User: A glutamate on one helix of the target, the YlbF family regulator from a Clostridia bacterium, takes hydrogen bonds from neighboring serines of a nanobody.

The target is: MSVYDKAYELAQALINSPEYLHYMACKEKLEKDLASYSMLQHFRRQQWEVQMFRLLGHEVNEEVTQELEQLYAYLSAEPVINEYLTAEYQFSRMVSTVQKILSEAIGFWTVDEPCDKNIN

The starting nanobody is: EVQLVESGGGVVQPGGSLRLSCVASRIDYRLKLVAWYRQTPGNQRDWLATIYSSRNIDYADSVKGRFTVSRDNAKNTVYLQMNSLRPEDTALYYCRDMVKGYWGQGTLVTVSS

Co-folded model of the target and the binder:
Amino acid sequence: MSVYDKAYELAQALINSPEYLHYMACKEKLEKDLASYSMLQHFRRQQWEVQMFRLLGHEVNEEVTQELEQLYAYLSAEPVINEYLTAEYQFSRMVSTVQKILSEAIGFWTVDEPCDKNIN
Amino acid sequence: EVQLVESGGGVVQPGGSLRLSCVASRIDYRLKLVAWYRQTPGNQRDWLATIYSSRNIDYADSVKGRFTVSRDNAKNTVYLQMNSLRPEDTALYYCRDMVKGYWGQGTLVTVSS
């Protein structure tokens, strides 16, 4: 069995996992709620823009900050959005764990975690 | 206790225009994140557009280019301008305060020849 046959088996395990199936069900439900989906996309774009402004040393005006708070209040109270974000996070953790297993096994990216114990 | 109040509905011919208004029942309640919806008998409410405090606007594909949302903060009012109206736009139109989830009772729009 080739490396590529094993990779295919891994992909099948991922897409048949409870985490993936739950994530896809939540995503489908969210996409049918166009108002909530649109507001989540708007919130993510605006949040990114604010982060970039702060990295460049700019102050963010009060109106933008108030809008983010209002959007967060709506998004956090909507079950369809909370279920989606929770499911997305849990599946993303599974994928990250798989990536970490691969990286550690092959040694591509392992060298750069110093264990800095004080000067002993 | 706050309710939203829609107004400006009526009967128009195909190709015509209407402007709907949305206000809060209490003068001290500031409208911030407001969405427009419509409903036909026997169906769920369909989302049309959302206007944000920043005046950014998201539109549903079904009304993009024909409907325009605006706000007048001095009057604490949100508007829906509907142009090039079609018989399939006949519906009960609602505004919703997205922050607190308040609805109005709706205003009827009828498009018929």
């Amino acid at each position: 069995m080739s490396v590529y046959d094993k990779a295919y088996e891994l992909a099948q395990a991922l897409i048949n996992s409870p985490e993936y199936l739950h994530y896809m069900a939540c995503k489908e439900k969210l996409e049918k709620d166009l108002a909530s989906y649109s507001m989540l996309q708007h919130f993510r774009r605006q949040q990114w823009e604010v982060q970039m402004f702060r990295l460049l040393g700019h102050e963010v005006n009060e109106e933008v900050t108030q809008e983010l708070e209002q959007l967060y209040a709506y998004l956090s109270a909507e079950p369809v959005i909370n279920e989606y974000l929770t499911a997305e996070y849990q599946f993303s953790r599974m994928v990250s764990t798989v990536q970490k297993i691969l990286s550690e096994a092959i040694g591509f990216w392992t060298v750069d975690e110093p264990c800095d114990k004080n000067i002993n | 206790e706050v309710q939203l109040v829609e107004s400006g509905g009526g009967v128009v011919q195909p190709g015509g225009s209407l402007r709907l208004s949305c206000v809060a029942s209490r003068i001290d309640y500031r409208l911030k994140l407001v969405a427009w919806y419509r409903q036909t008998p026997g169906n769920q409410r369909d989302w049309l557009a959302t206007i944000y405090s920043s005046r950014n606007i998201d539109y549903a594909d079904s009304v993009k280019g024909r409907f325009t949302v605006s706000r007048d903060n001095a009057k604490n009012t949100v508007y829906l301008q509907m142009n090039s109206l079609r018989p399939e736009d006949t519906a009960l139109y609602y505004c919703r305060d997205m922050v607190k989830g308040y609805w109005g009772q709706g205003t009827l729009v009828t498009v018929s020849s």

What surrounds that glutamate?

Model: It is target E67, on a helical face with M39, H42, Q70, L71 and Y74. All three nanobody CDR loops meet this face, while framework W47 rests against target L34, A35 and S38. Numbering is sequential along each chain, without an antibody scheme. Structures and binding effects alike are computed, and no experiment has checked them.

User: Each step builds on the best design so far, the template. What do L33W and S53L do together? Binder L33 touches target M39, Q70 and L71, while S53 hydrogen-bonds to E67 and Q70.

Model: The pair ranks better and becomes the template. W33 keeps leucine's contacts, reaches target Y74 and hydrogen-bonds to E67. L53 keeps the backbone bond to E67 but loses Q70, which now bonds to binder K32. Tryptophan's broad ring and NH plausibly suit this partly polar patch, though neither change can be credited alone.

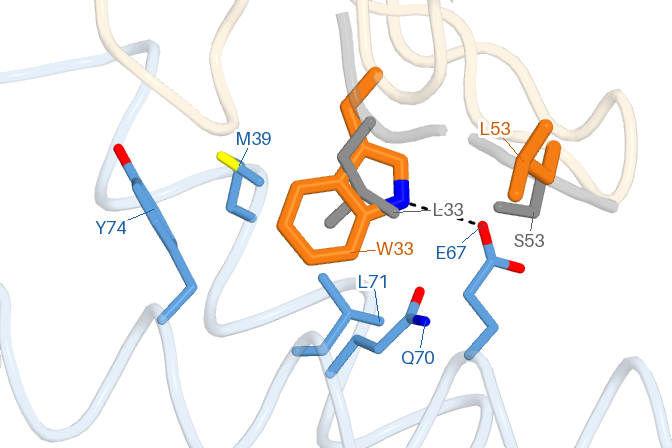
L33W and S53L near target M39, E67, Q70, L71 and Y74, with old side chains gray, new ones orange and target residues blue. In every panel, a dashed line is a polar contact in that particular model; the description keeps to bonds found in a majority of the models.

User: What about W33Y with D58T? Binder W33 spans that patch, and D58 currently forms a salt bridge with target R45.

Model: This step scores below the template. Y33 touches only target L71, which binder Y52 loses, and T58 trades the bridge for a hydrogen bond to target S38. Either change could be responsible.

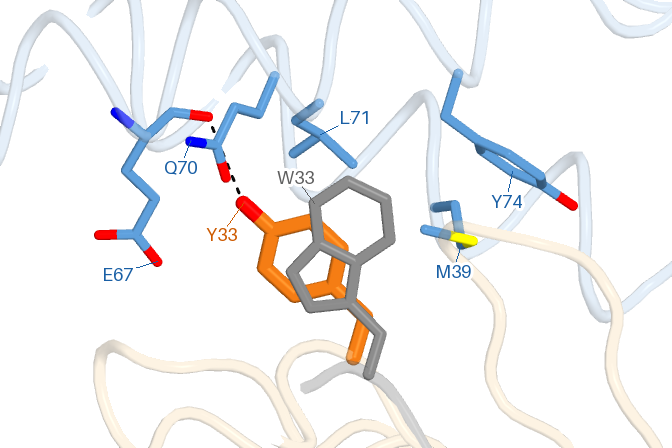
W33Y beside target M39, E67, Q70, L71 and Y74.

User: Binder S54 bonds to target E67 through both backbone and side chain. How does S54L fare?

Model: It ranks worse. Leucine keeps the backbone bond and lies against target E63, V64 and E67, but the hydroxyl bond goes, as do the bonds from binder W33 to E67 and K32 to Q70. A greasy group may sit poorly between glutamates.

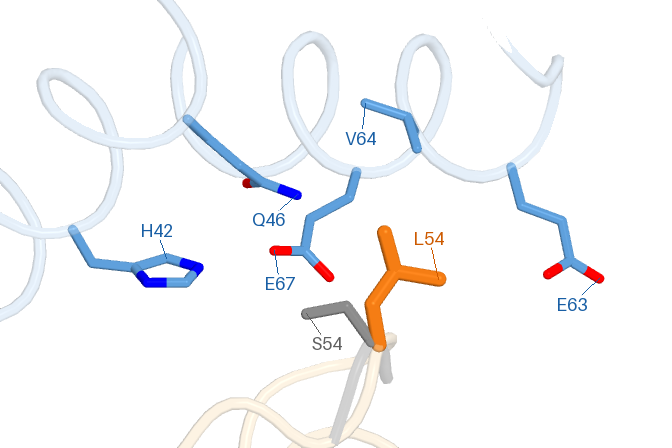
S54L with target E63, V64 and E67.

User: And S54K, replacing the same serine?

Model: It scores about level, so the template stays. K54 touches target V64 without serine's bonds, and binder L53 settles against E67. No salt bridge appears despite the nearby acids; the new packing may just offset the lost bonds.

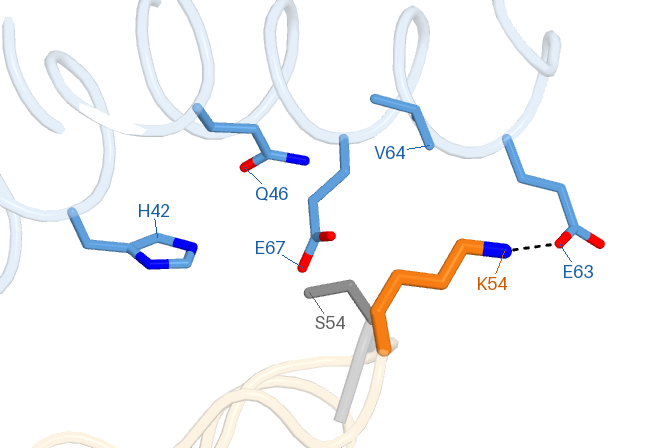
S54K with target E63, V64 and E67.

User: Binder Y52 lies against target M39, H42 and L71, and D58 pairs with R45. What follows from Y52R plus D58E?

Model: The variant is far inferior by the score. It cannot be placed reliably on the target, so no contacts can tell the two changes apart.

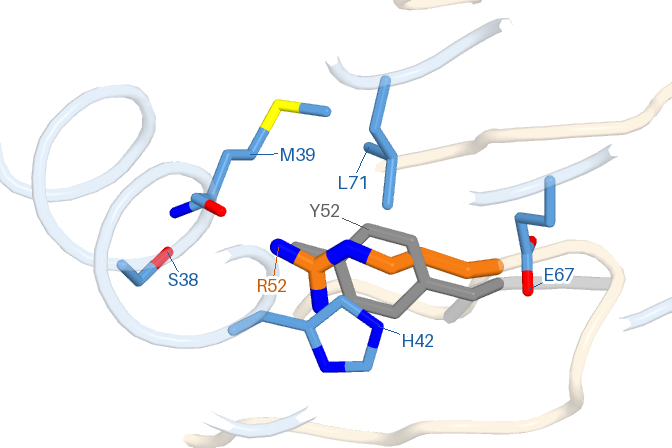
Y52R laid onto the earlier pose, near target M39, H42 and L71.

User: Suppose Y52R comes with M98W instead, where binder M98 touches target M39?

Model: That ranks far worse too, with no dependable pose. The shared arginine is a suspect, although this step does not isolate it.

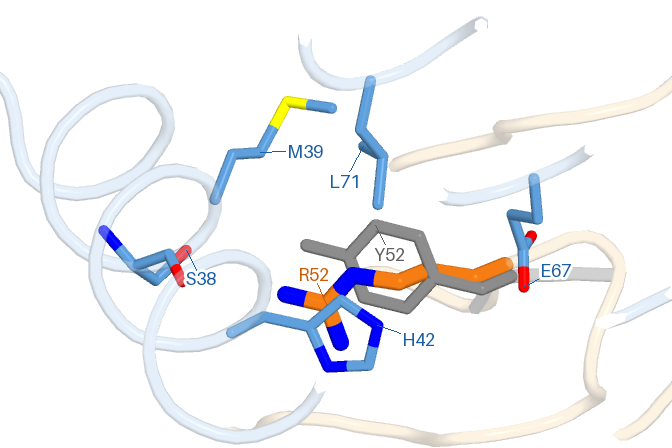
Y52R overlaid on the earlier pose, with target S38, M39, H42, E67 and L71.

User: What does S54Q do in place of the serine that bonds to target E67?

Model: It is predicted to boost binding, and Q54 joins the template. Glutamine touches target V64, and binder L53 rests against E67. Leucine and lysine also reach V64, so reach alone is no explanation. A long, neutral, polar side chain may fit this edge best.

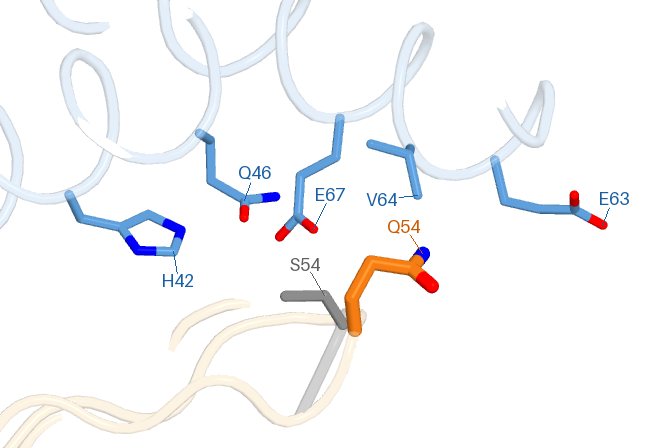
S54Q with target E63, V64 and E67.

User: And Y52R alone, replacing the ring against target M39, H42 and L71?

Model: It scores far below the template, and its placement is uncertain. Arginine is therefore enough to cause a large drop, probably because it brings charge to a largely hydrophobic patch.

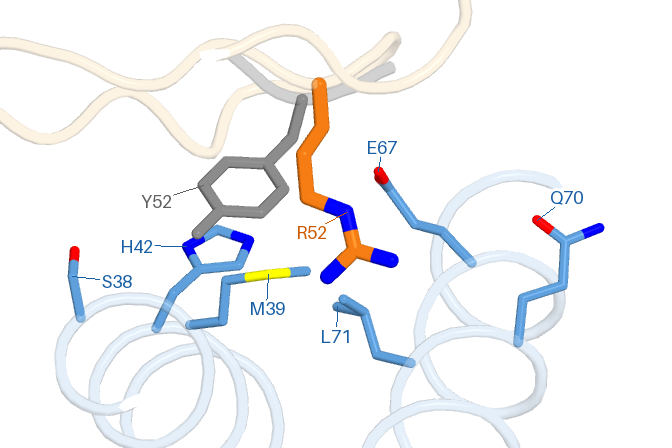
Y52R on the earlier pose, near target M39, H42, Q70 and L71.

User: How about Y52L with N56D? Binder N56, like Y52, touches target H42.

Model: The pair is computed to be strongly unfavorable. No trustworthy pose emerges, and the cause could be the lost ring, the added negative charge or both.

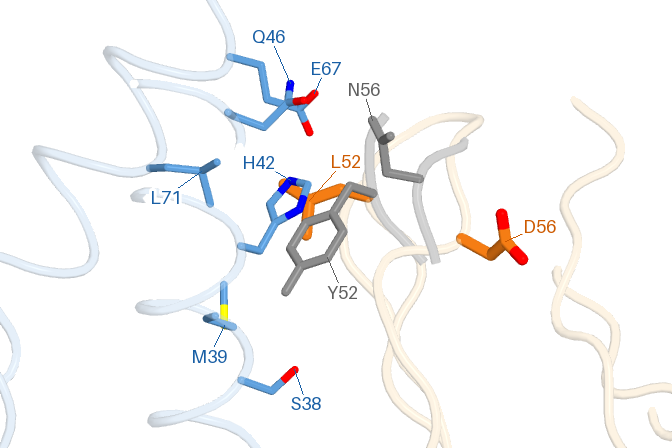
Y52L and N56D on the earlier pose, near target M39, H42, Q46 and L71.

User: Binder D58 now bonds to target S38 as well as pairing with R45. What happens with D58S?

Model: It is inferior by the score. Serine keeps the S38 bond but loses the salt bridge. The nanobody shifts, moving its W33 off target M39, E67 and Q70 toward L75. The charge pair may help hold the interface in register.

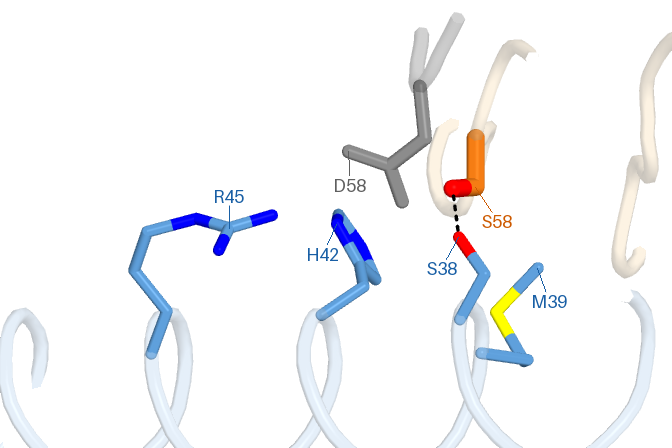
D58S with target S38, M39, H42 and R45.

User: What if Y52V puts a small branched residue where tyrosine meets target M39, H42 and L71?

Model: It ranks about the same, and the template keeps Y52. Valine retains M39 and L71 in a shifted pose, where binder W33 leaves target M39, E67 and Q70 for L75 and E78, and binder K32 meets Y74. Hydrophobic contact without a ring seems sufficient in this arrangement.

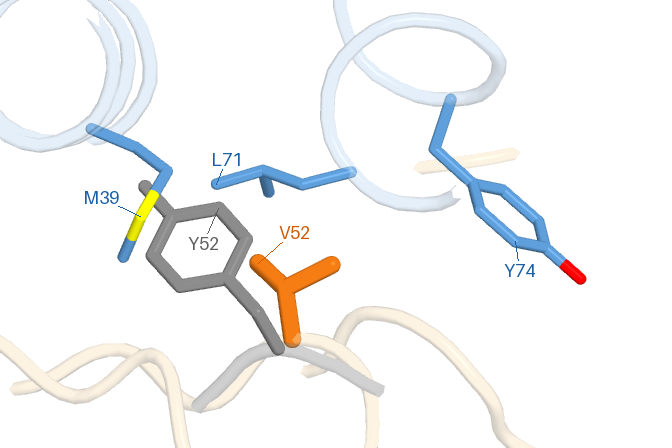
Y52V with the old binder laid onto the new pose, near target M39, L71 and Y74.

User: Binder V99, in CDR3, only grazes target Y74. Does V99A matter?

Model: It scores above the template and is carried forward. Alanine makes the same glancing contact, so the contacts do not explain the gain.

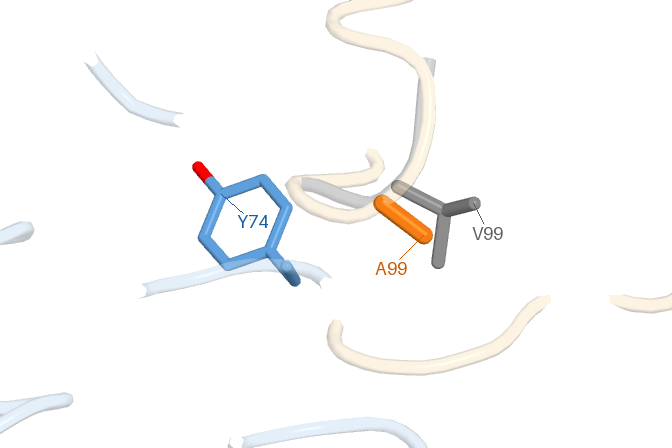
V99A beside target Y74.

User: Consider K32R with L53S. Binder K32 hydrogen-bonds to target Q70, while L53 leans on E67 and bonds to it through the backbone.

Model: Together they are predicted to diminish binding greatly. R32 keeps the Q70 bond, but S53 has no stable contact. Binder W33 and Q54 lose their bonds to target E67, and Q54 leaves V64. Leucine may brace this region, though arginine could share the blame.

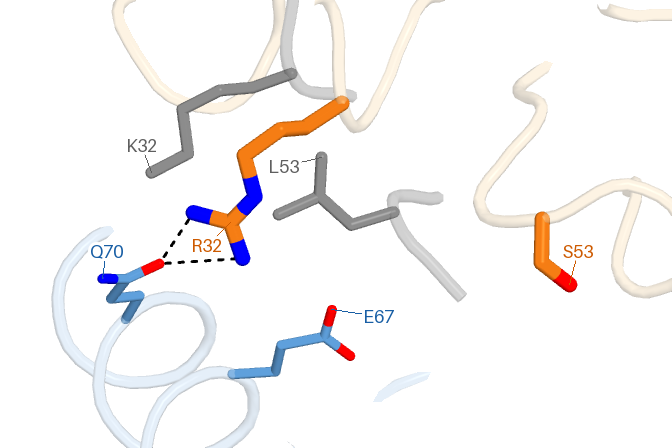
K32R and L53S with target E67 and Q70.

User: And A99R, where alanine just brushes target Y74?

Model: That ranks worse. Arginine hardly reaches Y74 either, while binder K32 loses its bond to target Q70 and Q54 its backbone bond to E67. The added bulk or charge may disturb the loops indirectly.

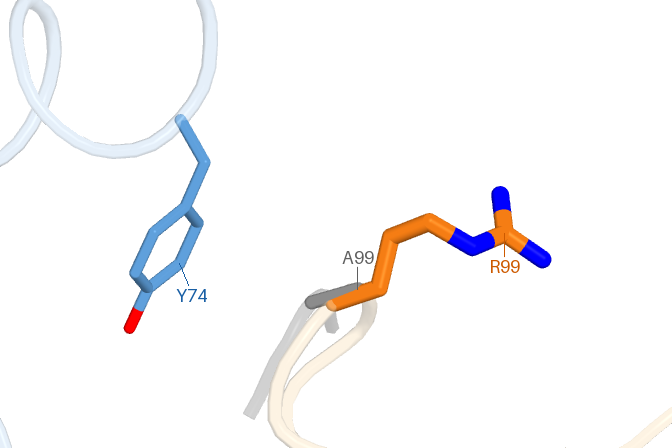
A99R beside target Y74.

User: What does Y52T do at the tyrosine touching target M39, H42 and L71?

Model: It scores far below the template, with no reliable placement. Threonine resembles valine in shape but has a hydroxyl in place of a methyl, which suggests that this position needs nonpolar surface.

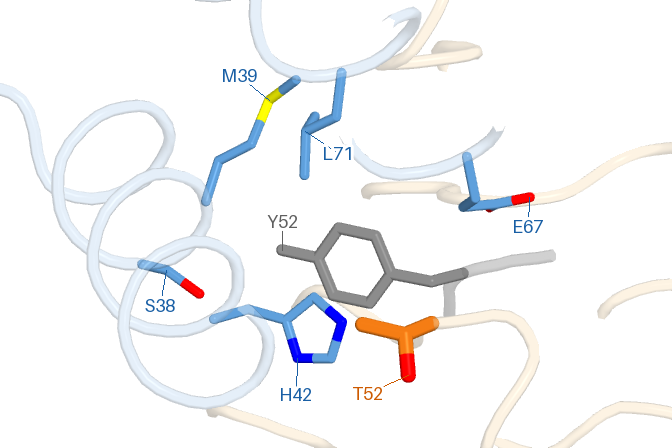
Y52T near target M39, H42 and L71.

User: How does D58G fare, replacing the aspartate that engages target S38 and R45?

Model: It is computed to be highly unfavorable, and the pose is unresolved. Glycine can make neither side-chain interaction and may loosen the backbone, which could explain a larger drop than with serine.

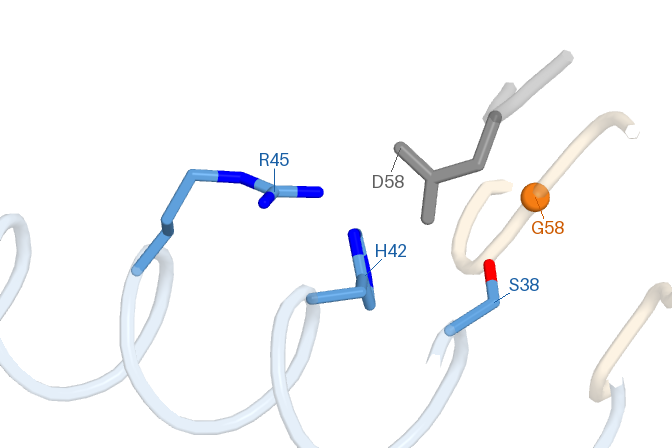
D58G with target S38, H42 and R45.

User: Binder N56 touches only target H42. What about N56Y?

Model: It ranks far worse. Tyrosine reaches target M39, H42, Q46 and L71 and hydrogen-bonds to Q46, but the pose shifts. Binder Y52 gains bonds to the target backbone, while W33 gives up target E67, Q70 and L71 for L75. The larger ring seems to win its contacts by displacing more useful ones.

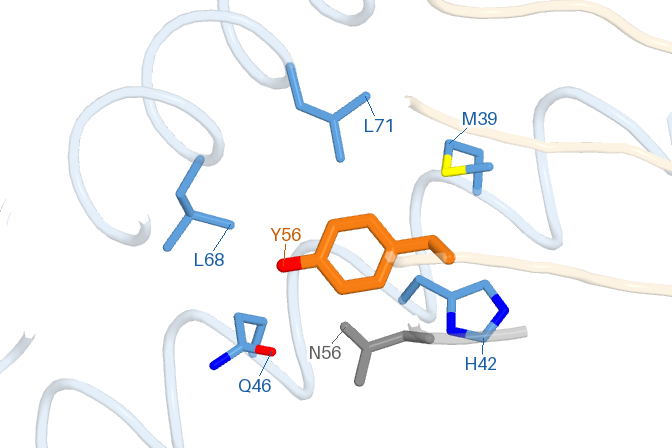
N56Y with target M39, H42, Q46 and L71.

User: And W33S with Y52I? Both binder rings touch target M39 and L71, with W33 also engaging E67, Q70 and Y74, and Y52 meeting H42.

Model: The pair is far inferior by the score and has no credible pose. Removing both rings probably strips too much central packing, but their shares cannot be separated.

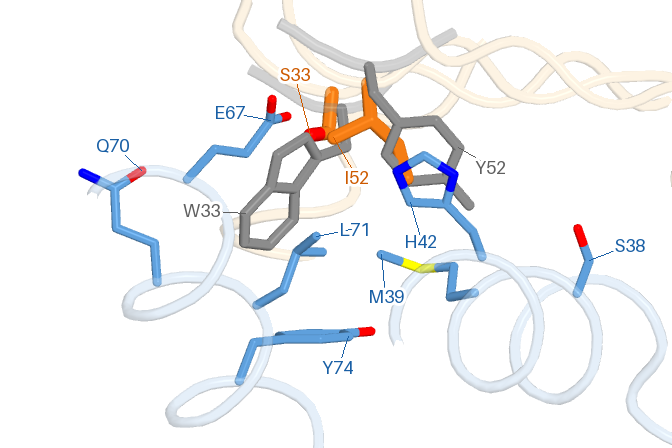
W33S and Y52I on the earlier pose, near target M39, H42, E67, L71 and Y74.

User: Which design comes out best, and what does this target want from a binder?

Model: The best carries L33W, S53L, S54Q and V99A. It scores far above the start, with moderate confidence in its predicted interface.

Its sequence is: EVQLVESGGGVVQPGGSLRLSCVASRIDYRLKWVAWYRQTPGNQRDWLATIYLQRNIDYADSVKGRFTVSRDNAKNTVYLQMNSLRPEDTALYYCRDMAKGYWGQGTLVTVSS

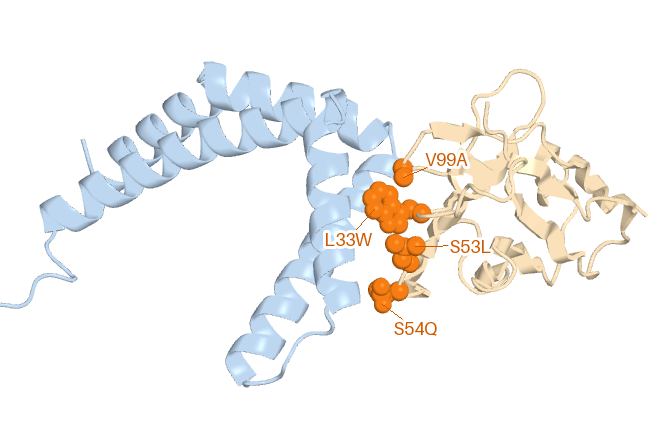
The final complex, with the target pale blue, the binder pale orange and side chains that differ from the start as orange spheres.

The predictions favor a hydrophobic center over target M39 and L71, supplied by binder W33 and Y52, with M98 alongside and W47 on the L34, A35 and S38 patch. Valine is tolerated at binder position 52 in a shifted pose, whereas arginine and threonine are strongly disfavored.

Around that center, they favor matched polar partners: an acidic D58 for target S38 and R45, K32 for target Q70, and the W33 side chain and the backbones of L53 and Q54 for target E67. Neutral, polar glutamine does best of the residues tried at binder position 54, and small alanine at 99. The support for L53 comes only from paired changes.

They argue against leucine at 54, a bulky ring at 56, removing the acid at 58 and arginine at 99. Extra contacts at one position can come with weaker predicted binding when its neighbors lose theirs.